# Mutating a nanobody against the CRISPR protein Csm2

The target is the bacterial CRISPR system Cms protein Csm2: MDKIEFWKDREKKIIDPELFSKKAENFALEIAKDNQQFKGVNKRTQLRKFFDEIVSLNMQAKTSPHGWENILPLVHMVTAKAAYAKGRKLISDNFLNFIKASVNQVEEPCDLDVFNSFFESFIGFYRLHGPNN

The starting binder is a nanobody: QVQLVESGGGLVQAGGSLRLSCAASGYNISNVMVGWFRQAPGKEREGVAAMLGLSPITLYADSVKGRFTISRDKGKNTVYLQMDSLKPEDTATYYCAADIEDEDGDFVWQWGQGTQVTVSS

Co-folded model of the target and the binder:
């Protein structure tokens, strides 16, 4: 699977024009394929937990009295939670690699905004095309 | 209790248009993901279009991009699907769905009963 990059041009804050459409859809289909091969992997409720955490962190970044420097380490902790879930065979390598690559792209609040929107688009396509479990 | 009621289906000639409506009651669907699915006889139900709950982003299946448009009216608690340039392959029962949080915090599709769309050649 190709690496999902948020920005076409990060300095000018130009988002990849296919990020929320073709790339999110293709990723959802790939993650659904992993579930078809092993039904206990990538259940929608498990993926939703990761999405809800990113949403929470994004909201905290926008309204938190703690500031960005206190939020960013918590974003990086999501990678550790994903590694734990992989060890428990709750997610696939493809989903783990997505979390790692996405977290590594988050340096500023605007990156977290894009990550949040991509994740929501991915979950949306997963709900349209993915398993009913 | 949440109820979703679809309307606007019918028989139309290829190349024509229809507008489906989905009125929701018992729950405010303004900030939840909503979508349209369809199921042709003998086939699995497939996702057609969705509006995300948080982001102002709409999603479409490749087979309907450029022809179908999902929208919602938050004041009327209603979701729409405008279907243009209809093809016989679009013939199906169309279902409205809302992704609603249950008492355990899990999101579950709540489905309408469906409306039939038949596109004649």
């Amino acid at each position: 699977m190709d690496k999902i990059e948020f920005w076409k041009d990060r300095e000018k804050k130009i988002i990849d024009p296919e990020l929320f459409s073709k790339k999110a859809e293709n990723f959802a289909l790939e993650i659904a394929k992993d579930n078809q091969q092993f039904k206990g992997v990538n259940k929608r409720t498990q993926l939703r937990k990761f999405f809800d955490e990113i949403v929470s962190l994004n909201m905290q970044a926008k309204t938190s009295p703690h500031g960005w420097e206190n939020i960013l380490p918590l974003v990086h902790m999501v990678t550790a939670k994903a590694a734990y879930a992989k060890g428990r065979k709750l997610i696939s390598d493809n989903f783990l690699n997505f979390i790692k690559a996405s977290v590594n792209q988050v340096e500023e609040p605007c990156d977290l905004d894009v990550f949040n929107s991509f994740f929501e688009s991915f979950i949306g396509f997963y709900r349209l095309h993915g398993p009913n479990n | 209790q949440v109820q979703l009621v679809e309307s606007g289906g019918g028989l139309v000639q290829a190349g024509g248009s229809l507008r489906l409506s989905c009125a929701a009651s018992g729950y405010n669907i303004s900030n939840v993901m909503v979508g349209w699915f369809r199921q042709a006889p003998g086939k699995e139900r497939e996702g057609v279009a969705a509006m995300l709950g948080l982001s102002p982003i709409t999603l479409y299946a490749d087979s309907v991009k450029g022809r179908f448009t999902i929208s919602r009216d938050k004041g009327k608690n209603t979701v729409y699907l405008q279907m243009d340039s209809l093809k016989p392959e679009d013939t199906a029962t169309y279902y409205c769905a809302a992704d609603i949080e249950d008492e355990d915090g899990d999101f579950v599709w709540q489905w309408g009963q469906g409306t039939q769309v038949t596109v004649s050649s």

The site is mostly helical. Target E120, S121, G124, F125, R127 and L128 form its centre, flanked by F20, by F51 and V55, and by the basic pair R44 and R48. The nanobody covers it mainly with CDR2 and CDR3, helped by CDR1 and the framework. Residues are numbered sequentially along each chain, without an antibody numbering scheme. All structures and changes in binding described here are computed, not measured.

## D99Y+F107L

This mutant is expected to bind far more weakly than the starting design. In CDR3, D99 forms a salt bridge with target R127, and F107 rests against target R48. The mutations remove both the charge and the ring, and no reliable complex emerges. Neither can be blamed individually.

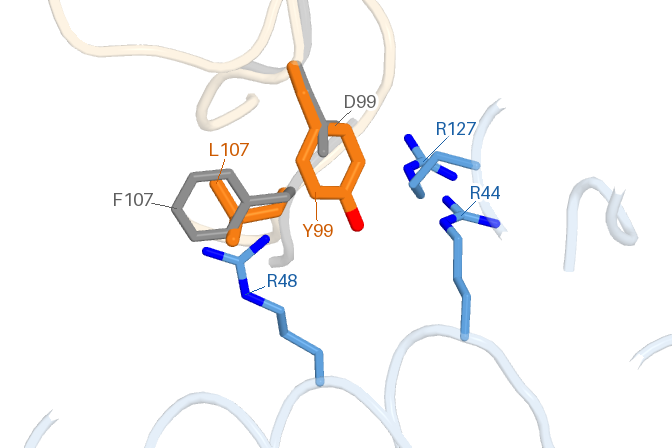
D99Y+F107L superimposed on the earlier pose near target R44, R48 and R127, with old side chains gray, new ones orange and target residues blue. Throughout, dashed lines are the polar contacts of just the one model drawn; the text goes by what most predictions agree on, which may be fewer bonds.

## L54R

In the prediction, L54R performs worse than the starting design. L54, in CDR2, lies against target F51, V55 and E120, and hydrogen-bonds to E120 through its backbone. Arginine makes no lasting contact, probably because its charged tip suits the greasy patch poorly. Binder G53 and I57 also lose their contacts, and gains in CDR3, including a salt bridge from D99 to target R44, do not compensate.

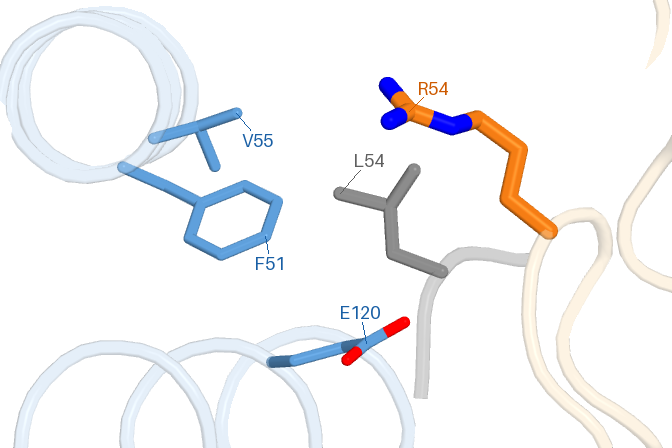
L54R beside target F51, V55 and E120.

## S55Y+F107P

Modelled with the target, this mutant is seemingly a much weaker binder. Binder S55 holds target E120 through both its hydroxyl and its backbone. Tyrosine may be too bulky there, while proline removes the ring that covers target R48 and constrains CDR3. The pair yields no dependable pose.

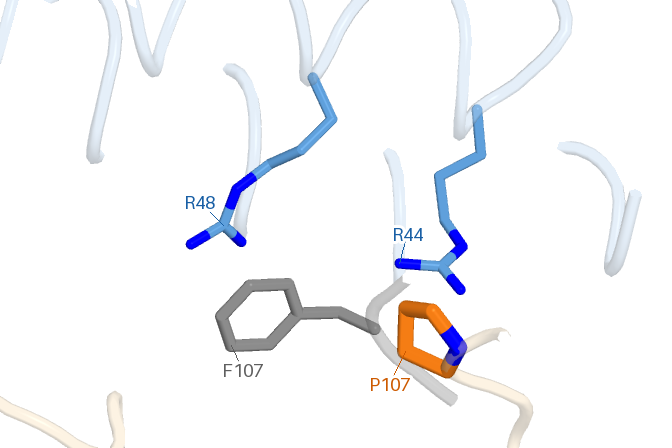
F107P beside target R44 and R48.

## E101K+F107Y

If the binder takes on E101K+F107Y, its engagement is predicted to be enhanced. Y107 keeps the packing against target R48 and adds a hydrogen bond to it, plus a backbone hydrogen bond to target R44. Position 101, also in CDR3, makes no persistent contact with either charge. The contacts point toward the tyrosine, but the mutations are not separated. Both are carried forward.

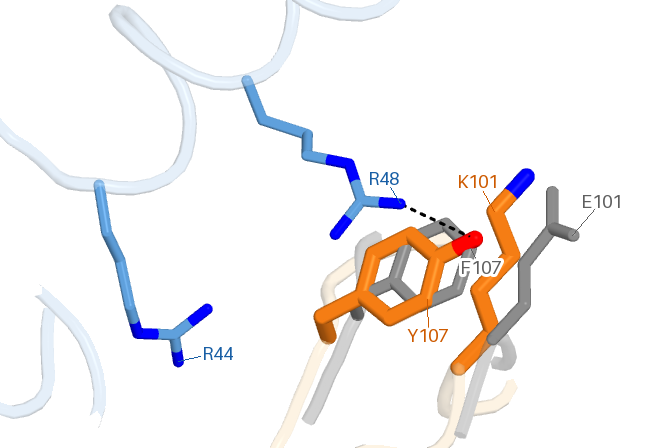
E101K+F107Y with target R44 and R48.

## L59F

Once L59F is introduced, the binder is predicted to be far weaker than the best design so far. L59, in CDR2, sits against target G124, F125 and L128. Phenylalanine keeps the hydrophobicity, yet the complex no longer models reliably, suggesting too little room for a rigid ring.

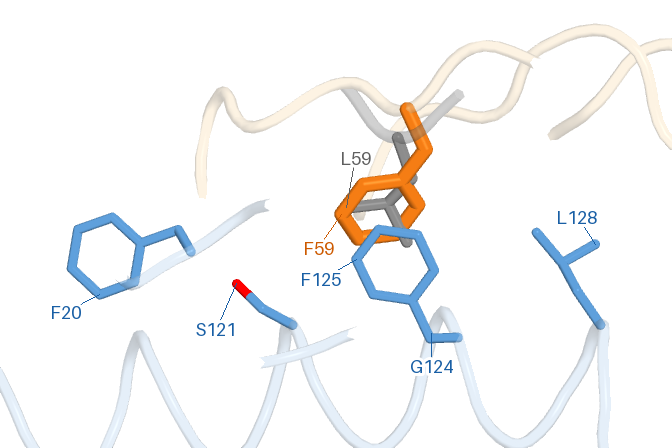
L59F among target F20, S121, G124, F125 and L128.

## Y107Q

Y107Q is expected to bind much more weakly than the best design so far. The backbone hydrogen bond to target R44 survives, but both packing and hydrogen bonding with target R48 disappear, and binder L59 trades target L128 for S121. Polarity alone appears insufficient: an aromatic face offers arginine a flat surface that glutamine cannot match.

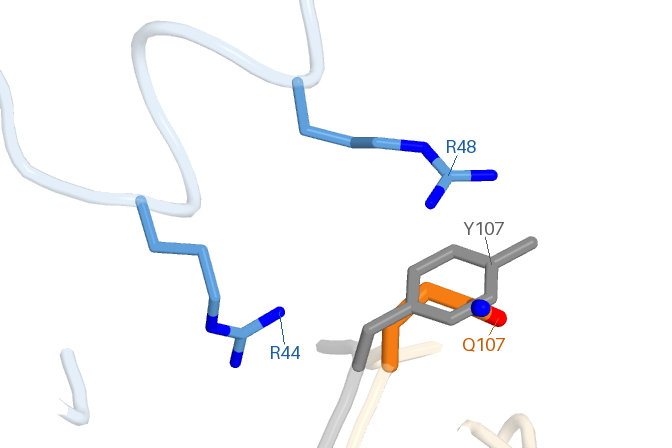
Y107Q beside target R44 and R48.

## A50S+L52Y+L59F

This CDR2 mutant performs far worse in the prediction, with no credible pose. Binder A50 normally touches target L128, and L52 lies on target E120 and S121. Both are enlarged here, but L59F is already damaging alone, so little can be learned about the other two mutations.

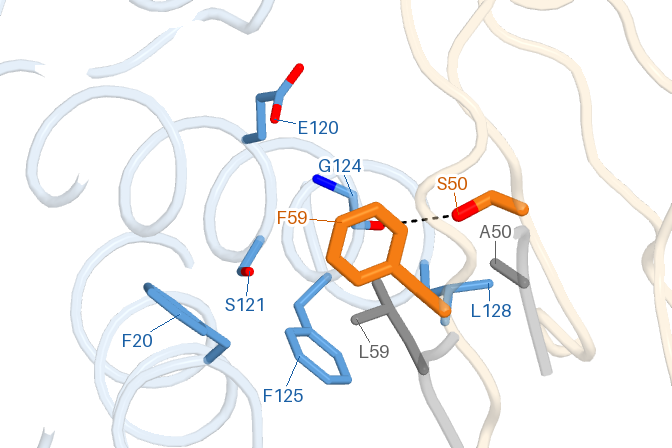
A50S and L59F near target F20, E120, S121, G124, F125 and L128.

## E103D

As modelled, E103D seems to bind no differently from the best design so far. This CDR3 residue keeps its charge and makes no stable target contact at either length. The mutation is not retained at this step.

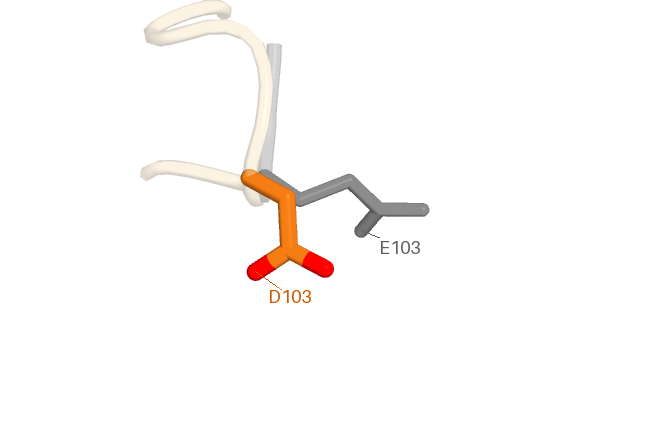
E103D, with no target residue near enough to draw.

## L54V

With L54V, engagement is expected to be impaired. Valine preserves the packing and backbone hydrogen bond with target E120 but loses target F51 and V55. Together with L54R, this suggests that the position needs both a nonpolar side chain and enough reach.

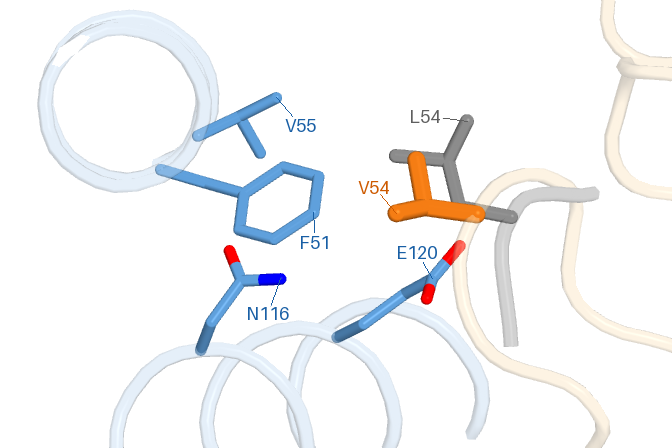
L54V near target F51, V55, N116 and E120.

## M33E

Once M33E is introduced, predicted binding becomes far weaker. M33, in CDR1, packs against target G124 and R127. Glutamate might seem a natural partner for that arginine, but no trustworthy pose results, perhaps because burying a carboxylate against the helix costs too much.

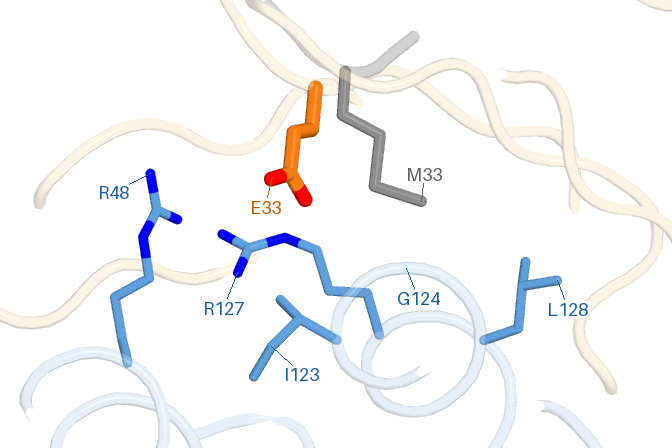
M33E among target R48, I123, G124, R127 and L128.

## W109N

W109N is predicted to bind more weakly than the best design so far. W109, in CDR3, leans on target R127 and hydrogen-bonds to its backbone. Asparagine instead bonds to target R44, R127 and the N132 backbone, and the pose shifts. Despite other new contacts, binder F37, L52 and G53 lose their hold on target L128, S121 and E120, respectively. The large ring probably helps seat the whole nanobody.

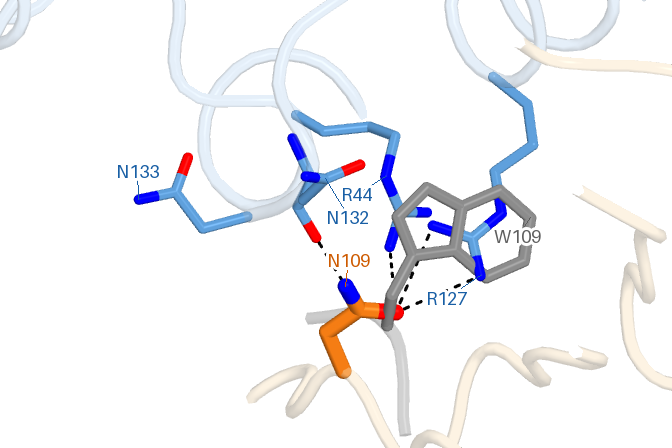
W109N near target R44, R127, N132 and N133, with the old binder superimposed on the new pose.

## A50M+L59Y+W109L

This mutant is computed to perform far worse, and its placement is uncertain. It enlarges the binder residues facing target L128 and F125 while removing the tryptophan from target R127. Crowding and lost anchoring are both plausible causes.

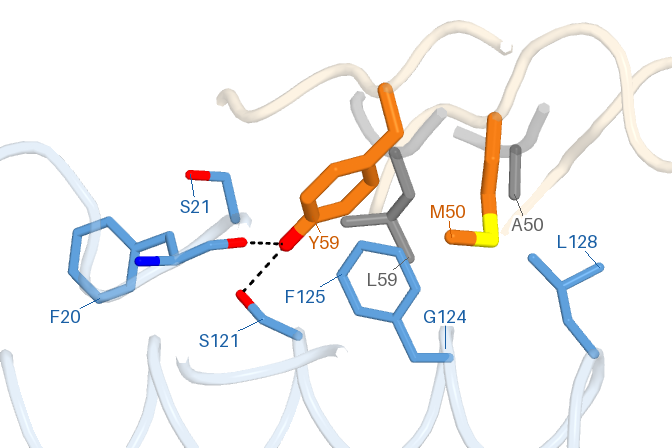
A50M and L59Y near target F20, S21, S121, G124, F125 and L128.

## L52K+S55K+Y107K

Modelled against the target, this mutant is seemingly far weaker and finds no convincing pose. Lysines at binder positions 52 and 55 could in principle pair with target E120, but they replace close packing and a short hydrogen-bonding side chain. K107 meanwhile brings positive charge toward target R44 and R48.

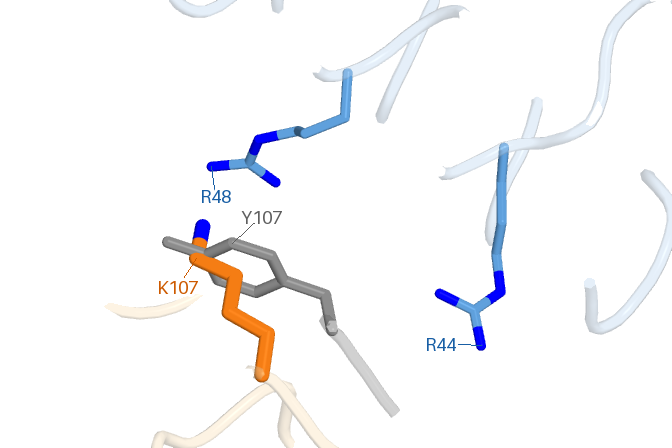
Y107K superimposed on the earlier pose beside target R44 and R48.

## M33L+E103D+D106E

With these mutations, engagement is predicted to improve over the best design so far. L33 keeps methionine's contacts with target G124 and R127, D103 still has no steady partner, and E106 in CDR3 only grazes target T45, which D106 packed against. Binder L59 exchanges target L128 for S121. These changes do not explain the gain, although E103D was neutral alone. All three mutations are carried forward.

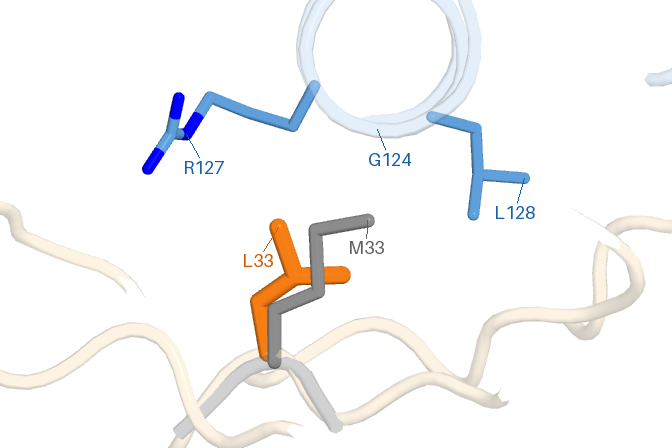
M33L beside target G124, R127 and L128.

## L52Q+S55N+V108I

Once these mutations are introduced, the binder is predicted to be much weaker, with no reliable pose. Amides replace L52, which packs on target E120 and S121, and S55, which now bonds to target S117 as well as E120. Binder V108 only brushes target R44 and R127, so the CDR2 mutations are the likelier cause.

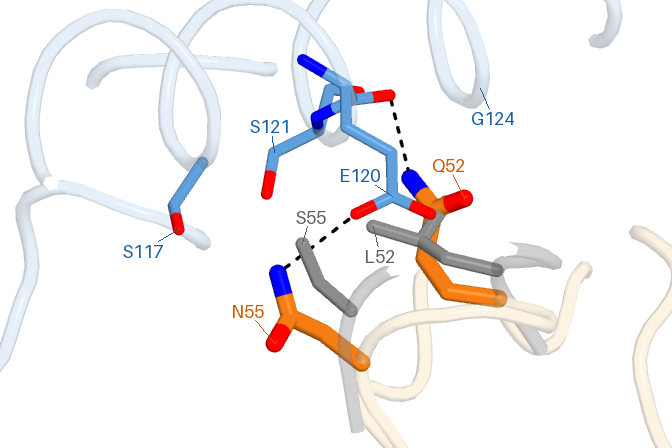
L52Q and S55N near target S117, E120, S121 and G124.

## G53V

G53V is predicted to bind more strongly than the best design so far. The backbone hydrogen bond to target E120 persists, no new contact appears, and binder L33 loses target G124. The contacts leave the gain unexplained, though valine may restrict CDR2 to a suitable shape. The mutation is kept.

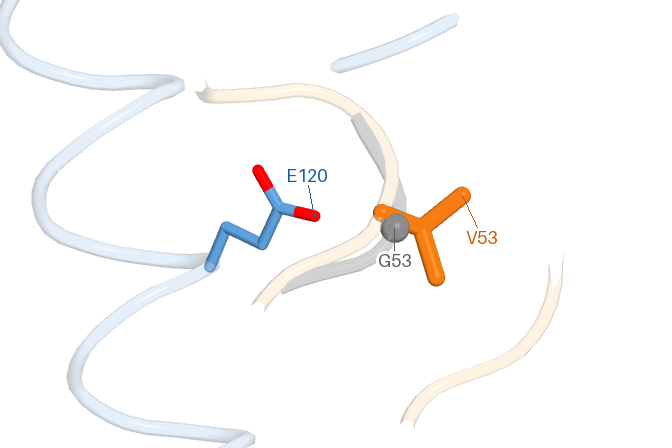
G53V beside target E120.

## D99L+Y107F

This mutant performs far worse in the prediction and lacks a dependable pose. D99L removes the charge that pairs with target R127, while Y107F keeps the ring that faces target R48. Since the starting design accommodates F107, the lost salt bridge is the stronger suspect, though it is not tested alone.

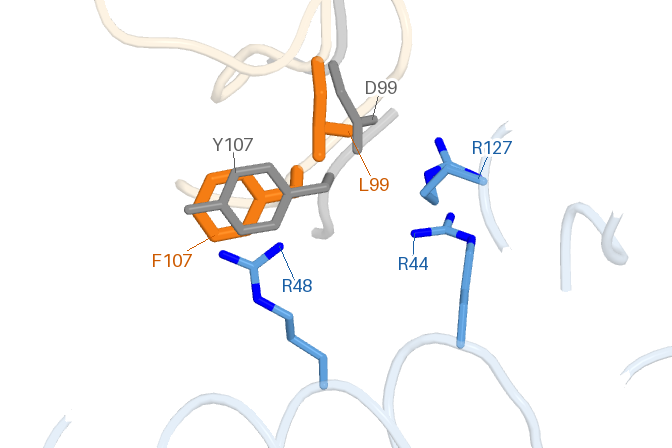
D99L+Y107F superimposed on the earlier pose near target R44, R48 and R127.

## L59A+Y107L

As modelled, this mutant is seemingly a far weaker binder, with no well-defined placement. Alanine probably cannot fill the space L59 occupies against target S121, G124 and F125, and leucine lacks the aromatic face presented to target R48. Either loss could be responsible.

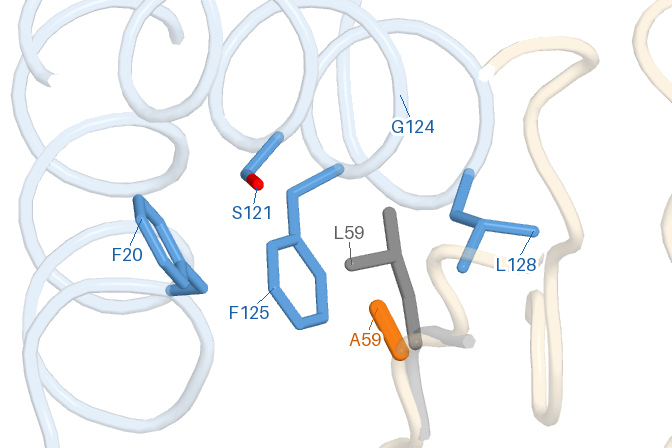
L59A superimposed on the earlier pose near target F20, S121, G124, F125 and L128.

## The final design and what Csm2 favors

The best design overall carries M33L+G53V+E101K+E103D+D106E+F107Y: QVQLVESGGGLVQAGGSLRLSCAASGYNISNVLVGWFRQAPGKEREGVAAMLVLSPITLYADSVKGRFTISRDKGKNTVYLQMDSLKPEDTATYYCAADIKDDDGEYVWQWGQGTQVTVSS

It is predicted to bind far better than the start, with a confidently modelled interface in which binder E106 also forms a salt bridge with target R44.

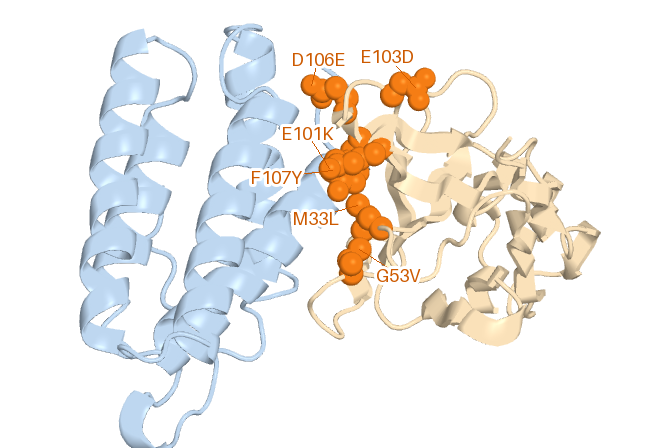
The final complex, with the target pale blue, the binder pale orange and mutated side chains as orange spheres.

The predictions favor a closely fitted CDR2. Binder positions 53 to 55 hold target E120 through backbone hydrogen bonds, with valine preferred to glycine at 53 and a small hydroxyl retained at 55. Leucine suits position 54, where it reaches target V55, and positions 52 and 59, against the central helix. Nearby, position 33 accepts methionine or leucine, while binder F37 and A50 cover target L128.

CDR3 serves the target's arginines. The favored arrangement places aspartate at 99 and tryptophan at 109 against R127, and an aromatic ring at 107 against R48, with tyrosine in the best design.

The predictions argue against charge at binder positions 33 and 54, a shorter side chain at 54, a ring at 59, and loss of the rings at 107 and 109. Mutants that remove D99 or replace L52 or S55 also fare badly, though always in combination with other mutations.